The site posed the problem of covering a largely nonpolar surface while satisfying the backbone groups and polar side chains along its rim. The target was UDP-3-O-(3-hydroxymyristoyl)glucosamine N-acyltransferase from a Bacteroidales bacterium, possibly a single domain of it, and the binder was an antibody Fv.

Target sequence: MEFTAPQIADFIQGTIVGDPSVKVKSFSKIEEGQPGTLSFLSNPKYNQYIYDCNASVILVNKDFEPEKEVKGTLIKVENAY

Starting Fv: VH: EVQLQQSGPELEKPGASVKISCKASGYTLTLAKMNWVKQSNGKSLEWIGNILPEINRTSYNQKFKGRATLTVDKSSSTAYMQLKSLTSEDSAVYYCARTFDLIPALAYWGQGTTLTVSS VL: DIQMTQSPASLSASVGETVTITCRASKNIEYGLAWYQQKQGKSPQLLVYNADNLEEGVPSRFSGSGSGTQFSLKINSLQPEDFGSYYCQHTKGSVHTFGGGTKLEIK

In silico complex, binder last:
């Protein structure tokens, strides 16, 4: 089953940054991200993996500010209050 | 296959608190929300709220905000709903229910937990 | 919050009949609507998600339709196992409310 970036953003209540037309079919770890997958980056220790990640959509904390270009579409989410 | 097992029946007095558990099994790496639903007199369903464990994000029905607290213990794959300041109107069956992947509909349901609040 | 108005509240029908249950949302929810069936003494079970997608294992005599604010669940050629209660739920945004339910009884 495929999901679009807007569908993911509505599900997780996040904000899209980048191409909203991308789609994903499955999940991947940030260090193993592939086209058509969704990856999650929550631990700052793993921040450097995002720049080589090929996932089509990457979930990041709202406060995440990329220092370099990121390949996939970002969805920024707030941590739980 | 995902299975949800809830804790057993609860009998409480007005003013008390209760904590109901929901253990998930057959779980794989996915983003899924655990929801809680109240059913009074075997009729109406009321959505209490949900939790997204990966970011500990909760959303609540305004009716239950401040009285219900949703948590998850990721190490045991167990979700909890705590309901405080109980009244007789809280007597109901409470379900946990889980989404499948990023589909927001409730694909998996626990067996229900009966709560009786009486003086 | 988005309110869901489900009708009818109760419905009597015979085996073999076709019935339609409706839900109206107070605001545009696009396709964010689910339908559930609950048989006496059992937990609810998902029938339809995203307005018109049948959950795996649900008989094809069930179908969902609609978008925006108007939605329907149709059951063709009712079977004895179809009697019970039906609920819609909107799934748009962060708060997901249920309709009031429809009890489907044998005539």
């Amino acid at each position: 089953m495929e999901f679009t970036a807007p569908q993911i953003a509505d599900f997780i209540q996040g904000t899209i940054v980048g191409d909203p037309s991308v789609k994903v079919k499955s999940f991947s770890k940030i260090e193993e991200g592939q086209p058509g997958t969704l990856s999650f980056l929550s631990n700052p220790k793993y921040n450097q993996y995002i720049y080589d990640c090929n996932a089509s959509v990457i979930l990041v904390n709202k406060d995440f500010e990329p220092e370099k270009e990121v390949k996939g579409t970002l969805i920024k989410v707030e941590n739980a209050y | 296959e995902v299975q949800l097992q809830q804790s057993g029946p609860e009998l409480e007095k007005p003013g008390a608190s209760v904590k109901i558990s929901c253990k998930a099994s057959g779980y794989t790496l996915t983003l899924a929300k655990m929801n809680w639903v109240k059913q009074s007199n075997g009729k109406s369903l009321e959505w209490i709220g949900n939790i997204l464990p990966e970011i500990n994000r909760t959303s609540y029905n305004q009716k239950f905000k401040g009285r219900a607290t949703l948590t998850v213990d990721k190490s045991s794959s167990t979700a909890y709903m705590q309901l405080k300041s109980l009244t007789s109107e809280d007597s109901a069956v409470y379900y946990c229910a889980r989404t499948f992947d990023l589909i927001p509909a409730l694909a998996y349901w626990g067996q229900g937990t009966t709560l009786t609040v009486s003086s | 919050d988005i309110q869901m108005t489900q009708s009818p509240a109760s419905l009597s029908a015979s085996v073999g009949e076709t019935v339609t249950i409706t839900c109206r949302a107070s605001k545009n929810i696009e396709y964010g609507l689910a339908w559930y069936q609950q048989k006496q003494g059992k937990s609810p079970q998902l029938l339809v998600y995203n307005a018109d997608n049948l959950e795996e294992g649900v008989p094809s005599r069930f179908s969902g339709s609609g978008s925006g604010t108007q939605f329907s669940l149709k059951i063709n050629s009712l079977q004895p196992e179809d009697f019970g209660s039906y609920y819609c739920q909107h799934t748009k945004g962060s708060v997901h409310t249920f309709g009031g339910g429809t009890k489907l009884e044998i005539k």

Nothing was measured in a laboratory: the structures were computed, and each effect was judged from how a predictive model rated the interface. Residues were numbered sequentially along each chain, with binder residues marked VH or VL. Each design was built on and compared with the best so far, termed the reference.

Initially, VH CDR-H3 covered target Met1, Phe3, Ile8, Phe11 and Phe27, while CDR-H1 also met Phe27 and CDR-H2 reached Ile12, Phe40 and the C-terminal stretch. VL CDR-L3 lay against target Asp10 and Gln13.

## Design 1

VH p.Ile55Met/p.Leu102Tyr ranked far worse than the starting Fv. VH Ile55 had contacted target Ile12, Phe40 and Val77, with a backbone hydrogen bond to Ala80, and VH Leu102 had sat among target Phe3, Ile8, Phe11 and Phe27. The variant could not be placed reliably. Burying a tyrosine hydroxyl or losing isoleucine's branched shape could have been costly, but the two were not separated.

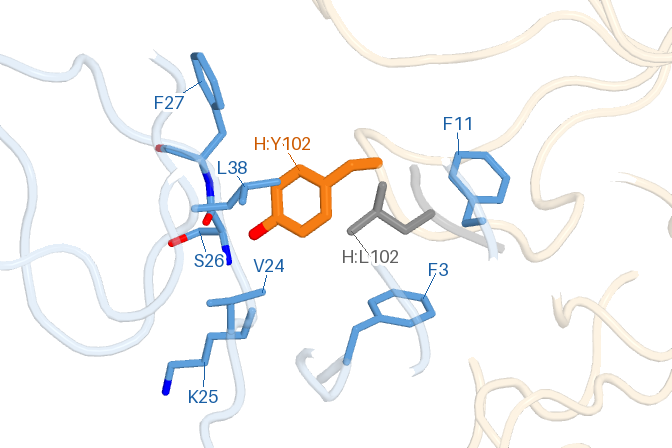
VH p.Leu102Tyr near target Phe3, Phe11, Phe27 and Leu38, with the old side chain gray, the new one orange and the target blue. Here and below, any dashes link polar atoms that lie close in one sampled model; some don't hold up in repeat predictions, and the text doesn't count them.

## Design 2

VH p.Leu102Phe left the ranking essentially unchanged. The ring kept leucine's nonpolar partners and also reached target Leu38. The pocket thus appeared to accept an aromatic side chain without rewarding it, and the reference was kept.

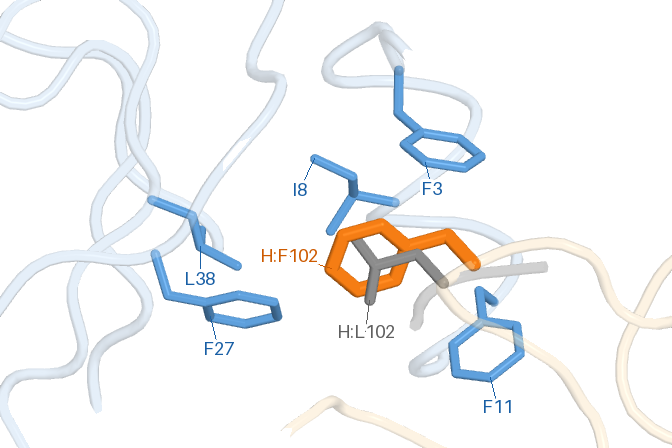
VH p.Leu102Phe with target Phe3, Ile8, Phe11, Phe27 and Leu38.

## Design 3

VL p.Ile29Val ranked level with the reference and was not adopted. Neither residue made steady contact with the target from this CDR-L1 position, consistent with the loss of one carbon mattering little.

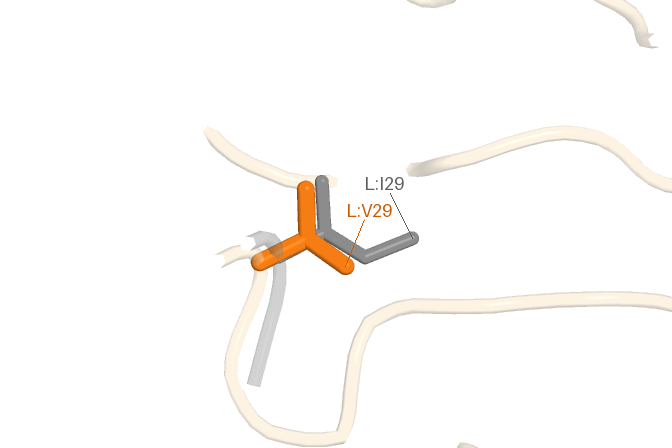
VL p.Ile29Val, with no target residue near enough to be drawn.

## Design 4

VL p.Gly93Glu was predicted to bind worse. The glycine had formed a backbone hydrogen bond to target Asp10, whereas the variant's binding geometry was uncertain. An added side chain may have crowded this close approach, and a carboxylate could also have repelled the aspartate.

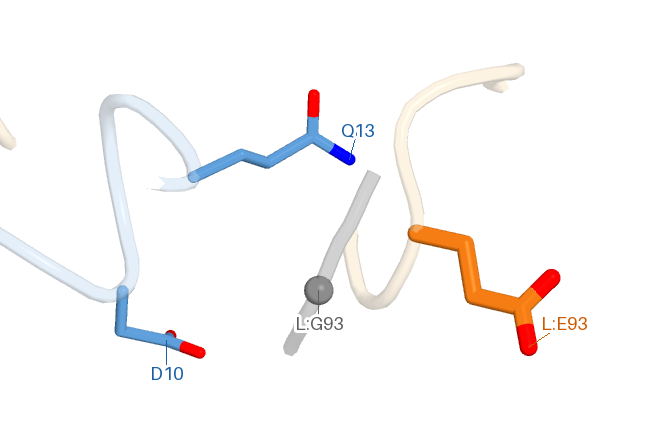
VL p.Gly93Glu beside target Asp10 and Gln13.

## Design 5

With VH p.Arg57Gln, the design ranked better and became the reference. In CDR-H2, arginine had hydrogen-bonded to the backbone of target Ile12 and Glu78. Glutamine kept the Ile12 bond, gave up the other and lay against target Gln13, while VH Thr30 lost contact with target Phe27. A shorter, neutral donor may have suited this rim, although the contacts alone did not explain the gain.

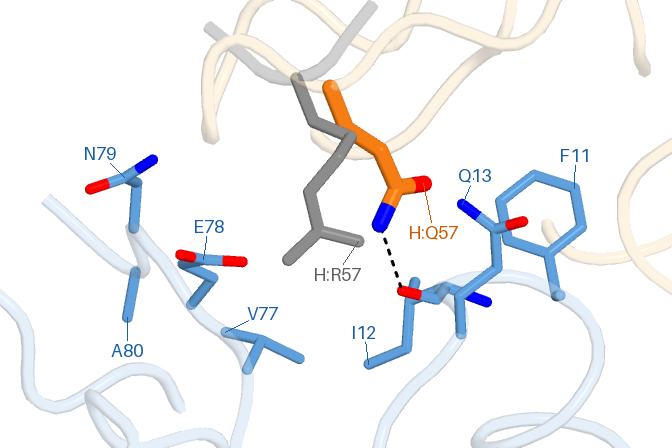
VH p.Arg57Gln with target Ile12, Gln13, Glu78 and their neighbors.

## Design 6

The pair VH p.Glu54Lys/VL p.Lys92Glu ranked far worse. In the reference, VH Glu54 had only grazed target Ala80, and VL Lys92 target Asp10. No dependable arrangement emerged after the two charge reversals. An acid near Asp10 was a plausible liability, as in design 4, but neither mutation was tested alone.

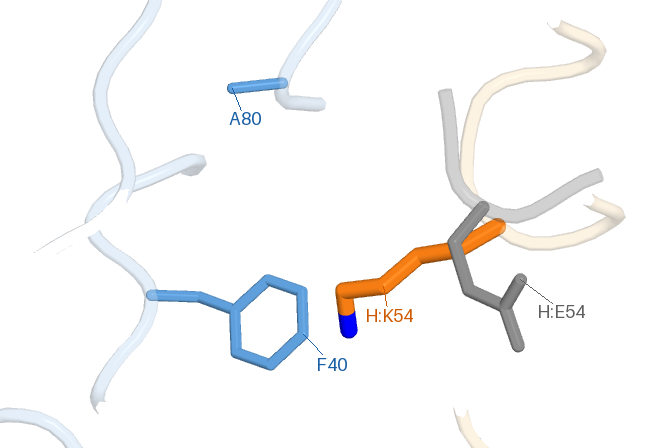
VH p.Glu54Lys near target Phe40 and Ala80, with the variant superposed on the earlier design's pose.

## Design 7

VH p.Thr30Ile/p.Leu102Phe produced no appreciable change in rank. VH Ile30 met target Phe27, which threonine no longer steadily touched, and VH Phe102 again extended to target Leu38. Extra nonpolar contact was not sufficient here, and neither mutation was carried forward.

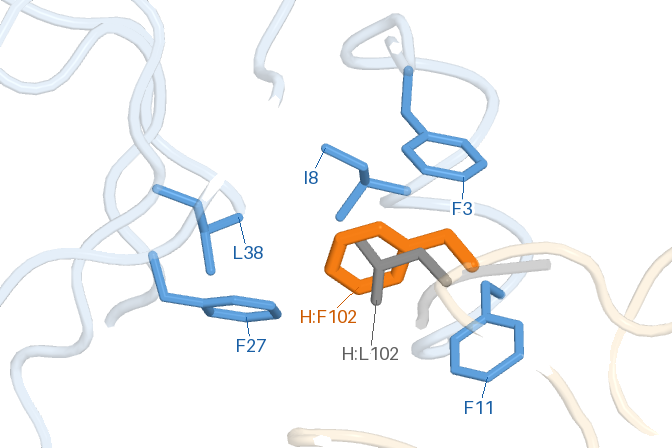
VH p.Leu102Phe among target Phe3, Ile8, Phe11, Phe27 and Leu38.

## Design 8

Predicted binding was far worse for VH p.Leu29Phe/VL p.Ser94Asn. VH Leu29 had rested against target Phe27 and VL Ser94 against target Gln13, but the variant's position on the target was unresolved. The larger ring might have distorted CDR-H1, or the amide might have disturbed CDR-L3.

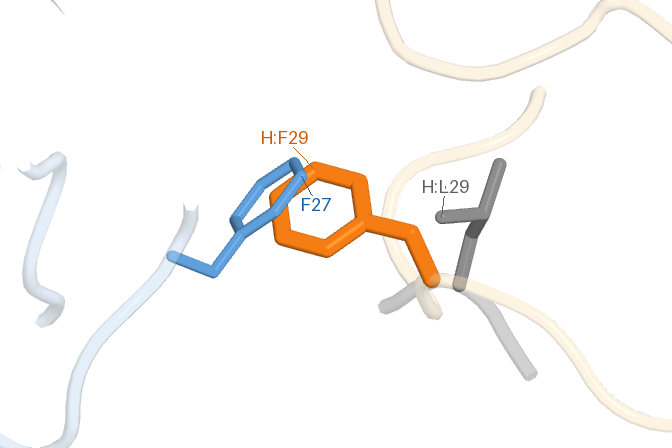
VH p.Leu29Phe beside target Phe27, with the variant overlaid on the earlier design's pose.

## Design 9

VH p.Leu31Ala/p.Leu52Ile ranked far below the reference. VH Ala31 still touched target Phe27 and now met Phe40, and VH Ile52 retained target Ile12. Elsewhere, VH Thr30 regained target Phe27, VH Pro104 replaced VH Thr99 against target Phe11, and VH Gln57 left target Gln13. These shifts did not account for so large a loss, although a methyl group probably covered the aromatic surface less fully than leucine, and the altered branching at VH 52 could have contributed.

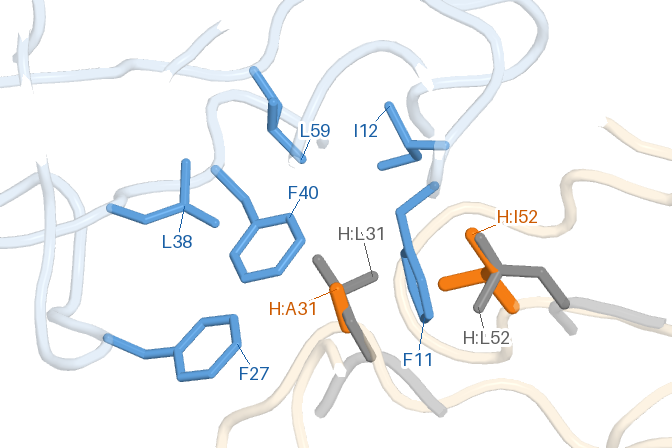
VH p.Leu31Ala/p.Leu52Ile with target Ile12, Phe27, Phe40 and nearby residues.

## Design 10

VH p.Ile103Thr/VL p.Gly93Met was predicted to bind far worse. VH Ile103 had covered target Met1 and Phe3, and VL Gly93 had bonded to target Asp10. The variant had no trustworthy placement. Threonine offered less nonpolar surface, while the uncharged methionine raised the possibility that bulk itself was unwelcome at VL 93. Either could have been responsible.

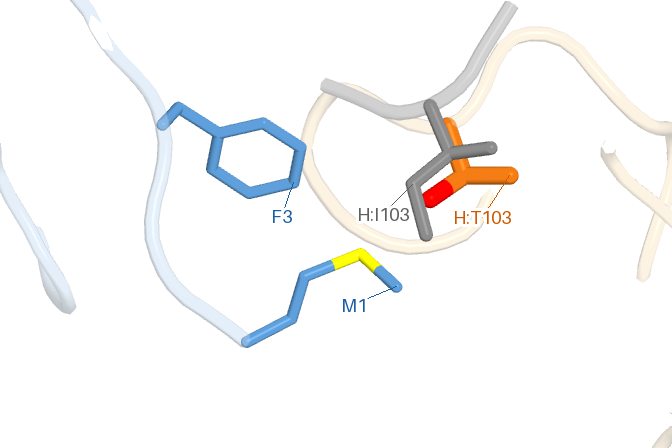
VH p.Ile103Thr next to target Met1 and Phe3.

## Design 11

The combination VH p.Ile55Thr/VL p.Ser94Gln ranked far worse. VH Thr55 touched target Asn79 in place of isoleucine's Val77 and Ala80. VL Gln94 kept serine's contact with target Gln13 and added hydrogen bonds to it and to the Asp10 backbone. However, VL Gly93 lost its bond to Asp10, VH Gln57 left Gln13, and VH Thr99 left target Phe11. The new polar bonds apparently did not offset these losses.

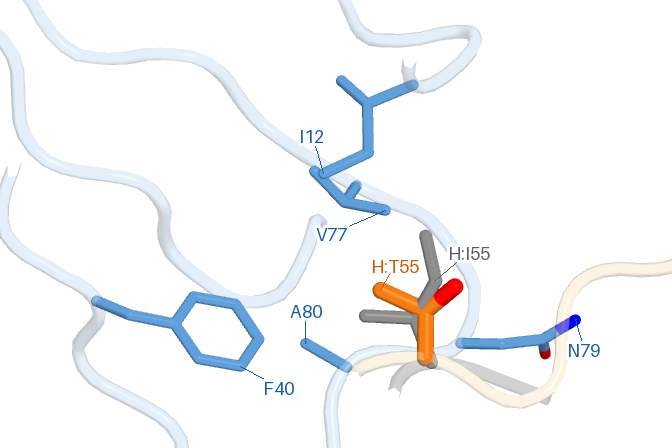
VH p.Ile55Thr with target Phe40, Val77, Asn79 and Ala80.

## Design 12

On its own, VH p.Ile55Arg ranked worse. Arginine kept target Val77 and hydrogen-bonded to target Asn61, but the Ala80 contact disappeared, as did that between VH Gln57 and target Gln13. This suggested that a well-fitted nonpolar side chain was worth more here than a long, charged donor.

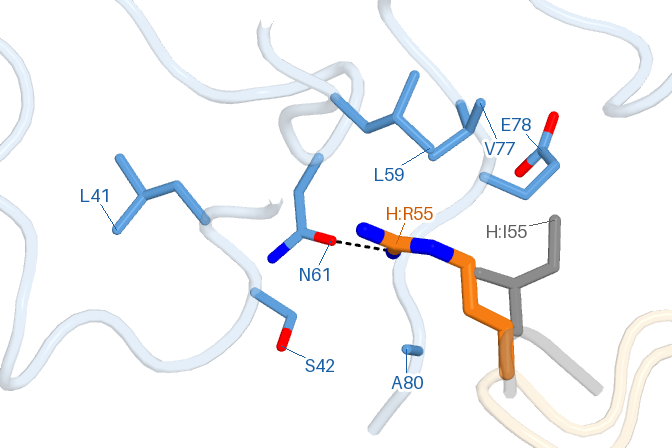
VH p.Ile55Arg with target Asn61, Val77 and Ala80.

## Design 13

VH p.Asp101Ser/p.Leu102Phe was predicted to bind better, and both mutations entered the reference. VH Ser101 lay against target Phe3 as aspartate had, VH Phe102 added target Leu38, and VH Pro104 gained target Phe11. Because the phenylalanine had been neutral in designs 2 and 7, the gain probably required serine, alone or together with the ring. Removing a charge beside target Phe3 may have lowered the cost of excluding water.

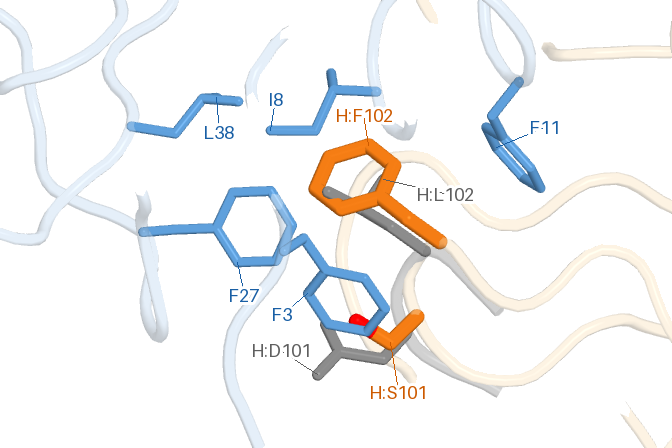
VH p.Asp101Ser/p.Leu102Phe with target Phe3, Ile8, Phe11, Phe27 and Leu38.

## Design 14

A worse ranking followed VH p.Ile55Val/p.Ser101Pro. In this reference, VH Ile55 contacted target Ile12, Phe40 and Val77. Valine kept only Phe40 of these and met Asn79 and Ala80 instead. VH Pro101 merely brushed target Phe3 and Phe27, where serine had rested on Phe3. Shorter reach at VH 55, a constrained CDR-H3 backbone, or both may have loosened the fit.

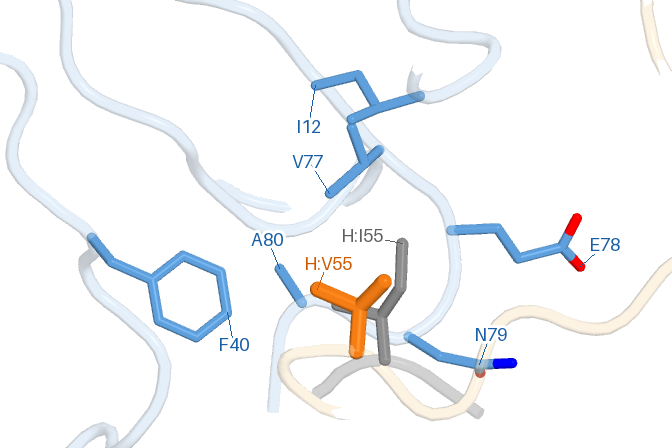
VH p.Ile55Val with target Ile12, Phe40, Val77, Asn79 and Ala80.

## Design 15

VH p.Leu31Phe/VL p.Ser94Ala ranked better and was adopted. Where leucine had met only target Phe27, VH Phe31 also reached Phe40 and Leu59. VL Ala94 stayed against target Gln13 but lacked the hydrogen bond that serine made in this reference. Broader coverage of the nonpolar strand residues was a plausible cause, although the mutations were not tested separately.

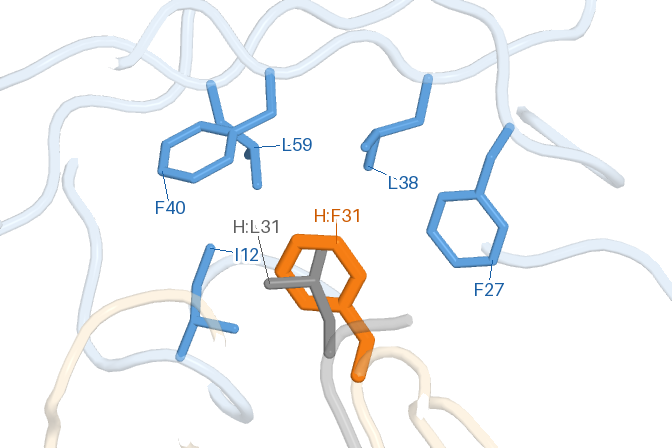
VH p.Leu31Phe with target Phe27, Phe40, Leu59 and their neighbors.

## Final design and site preferences

Design 15 was the best overall, carrying VH p.Leu31Phe/p.Arg57Gln/p.Asp101Ser/p.Leu102Phe and VL p.Ser94Ala. It ranked far better than the starting Fv, and its interface was predicted with moderate confidence.

Final Fv: VH: EVQLQQSGPELEKPGASVKISCKASGYTLTFAKMNWVKQSNGKSLEWIGNILPEINQTSYNQKFKGRATLTVDKSSSTAYMQLKSLTSEDSAVYYCARTFSFIPALAYWGQGTTLTVSS VL: DIQMTQSPASLSASVGETVTITCRASKNIEYGLAWYQQKQGKSPQLLVYNADNLEEGVPSRFSGSGSGTQFSLKINSLQPEDFGSYYCQHTKGAVHTFGGGTKLEIK

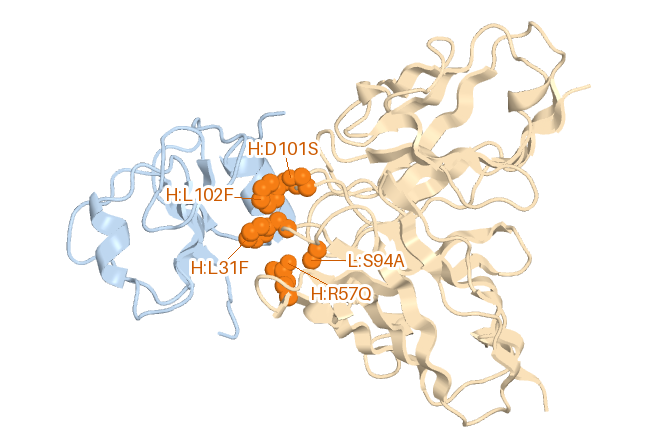
The final complex, with the target pale blue, the binder pale orange and side chains differing from the start shown as orange spheres.

The predictions favored broad nonpolar coverage of the target's aromatic face. This meant leucine or phenylalanine at VH 102 among target Phe3, Ile8, Phe11 and Phe27, and isoleucine at VH 55 against target Phe40 and Val77. On evidence from paired mutations, it also meant phenylalanine at VH 31 across target Phe27, Phe40 and Leu59, and isoleucine at VH 103 over target Met1 and Phe3. At the rim they favored neutral, mostly small residues: glutamine at VH 57 bonding to the target Ile12 backbone, glycine at VL 93 beside target Asp10 and, less certainly, serine at VH 101 and alanine at VL 94. VH Lys33, bonded to the target Phe11 backbone, was retained but never varied.

The clearest changes to avoid were arginine at VH 55 and glutamate at VL 93. Every other replacement at those positions, and both larger amides at VL 94, also occurred in designs that ranked worse, though always with a second mutation. Added hydrogen bonds did not compensate in designs that lost nonpolar contacts.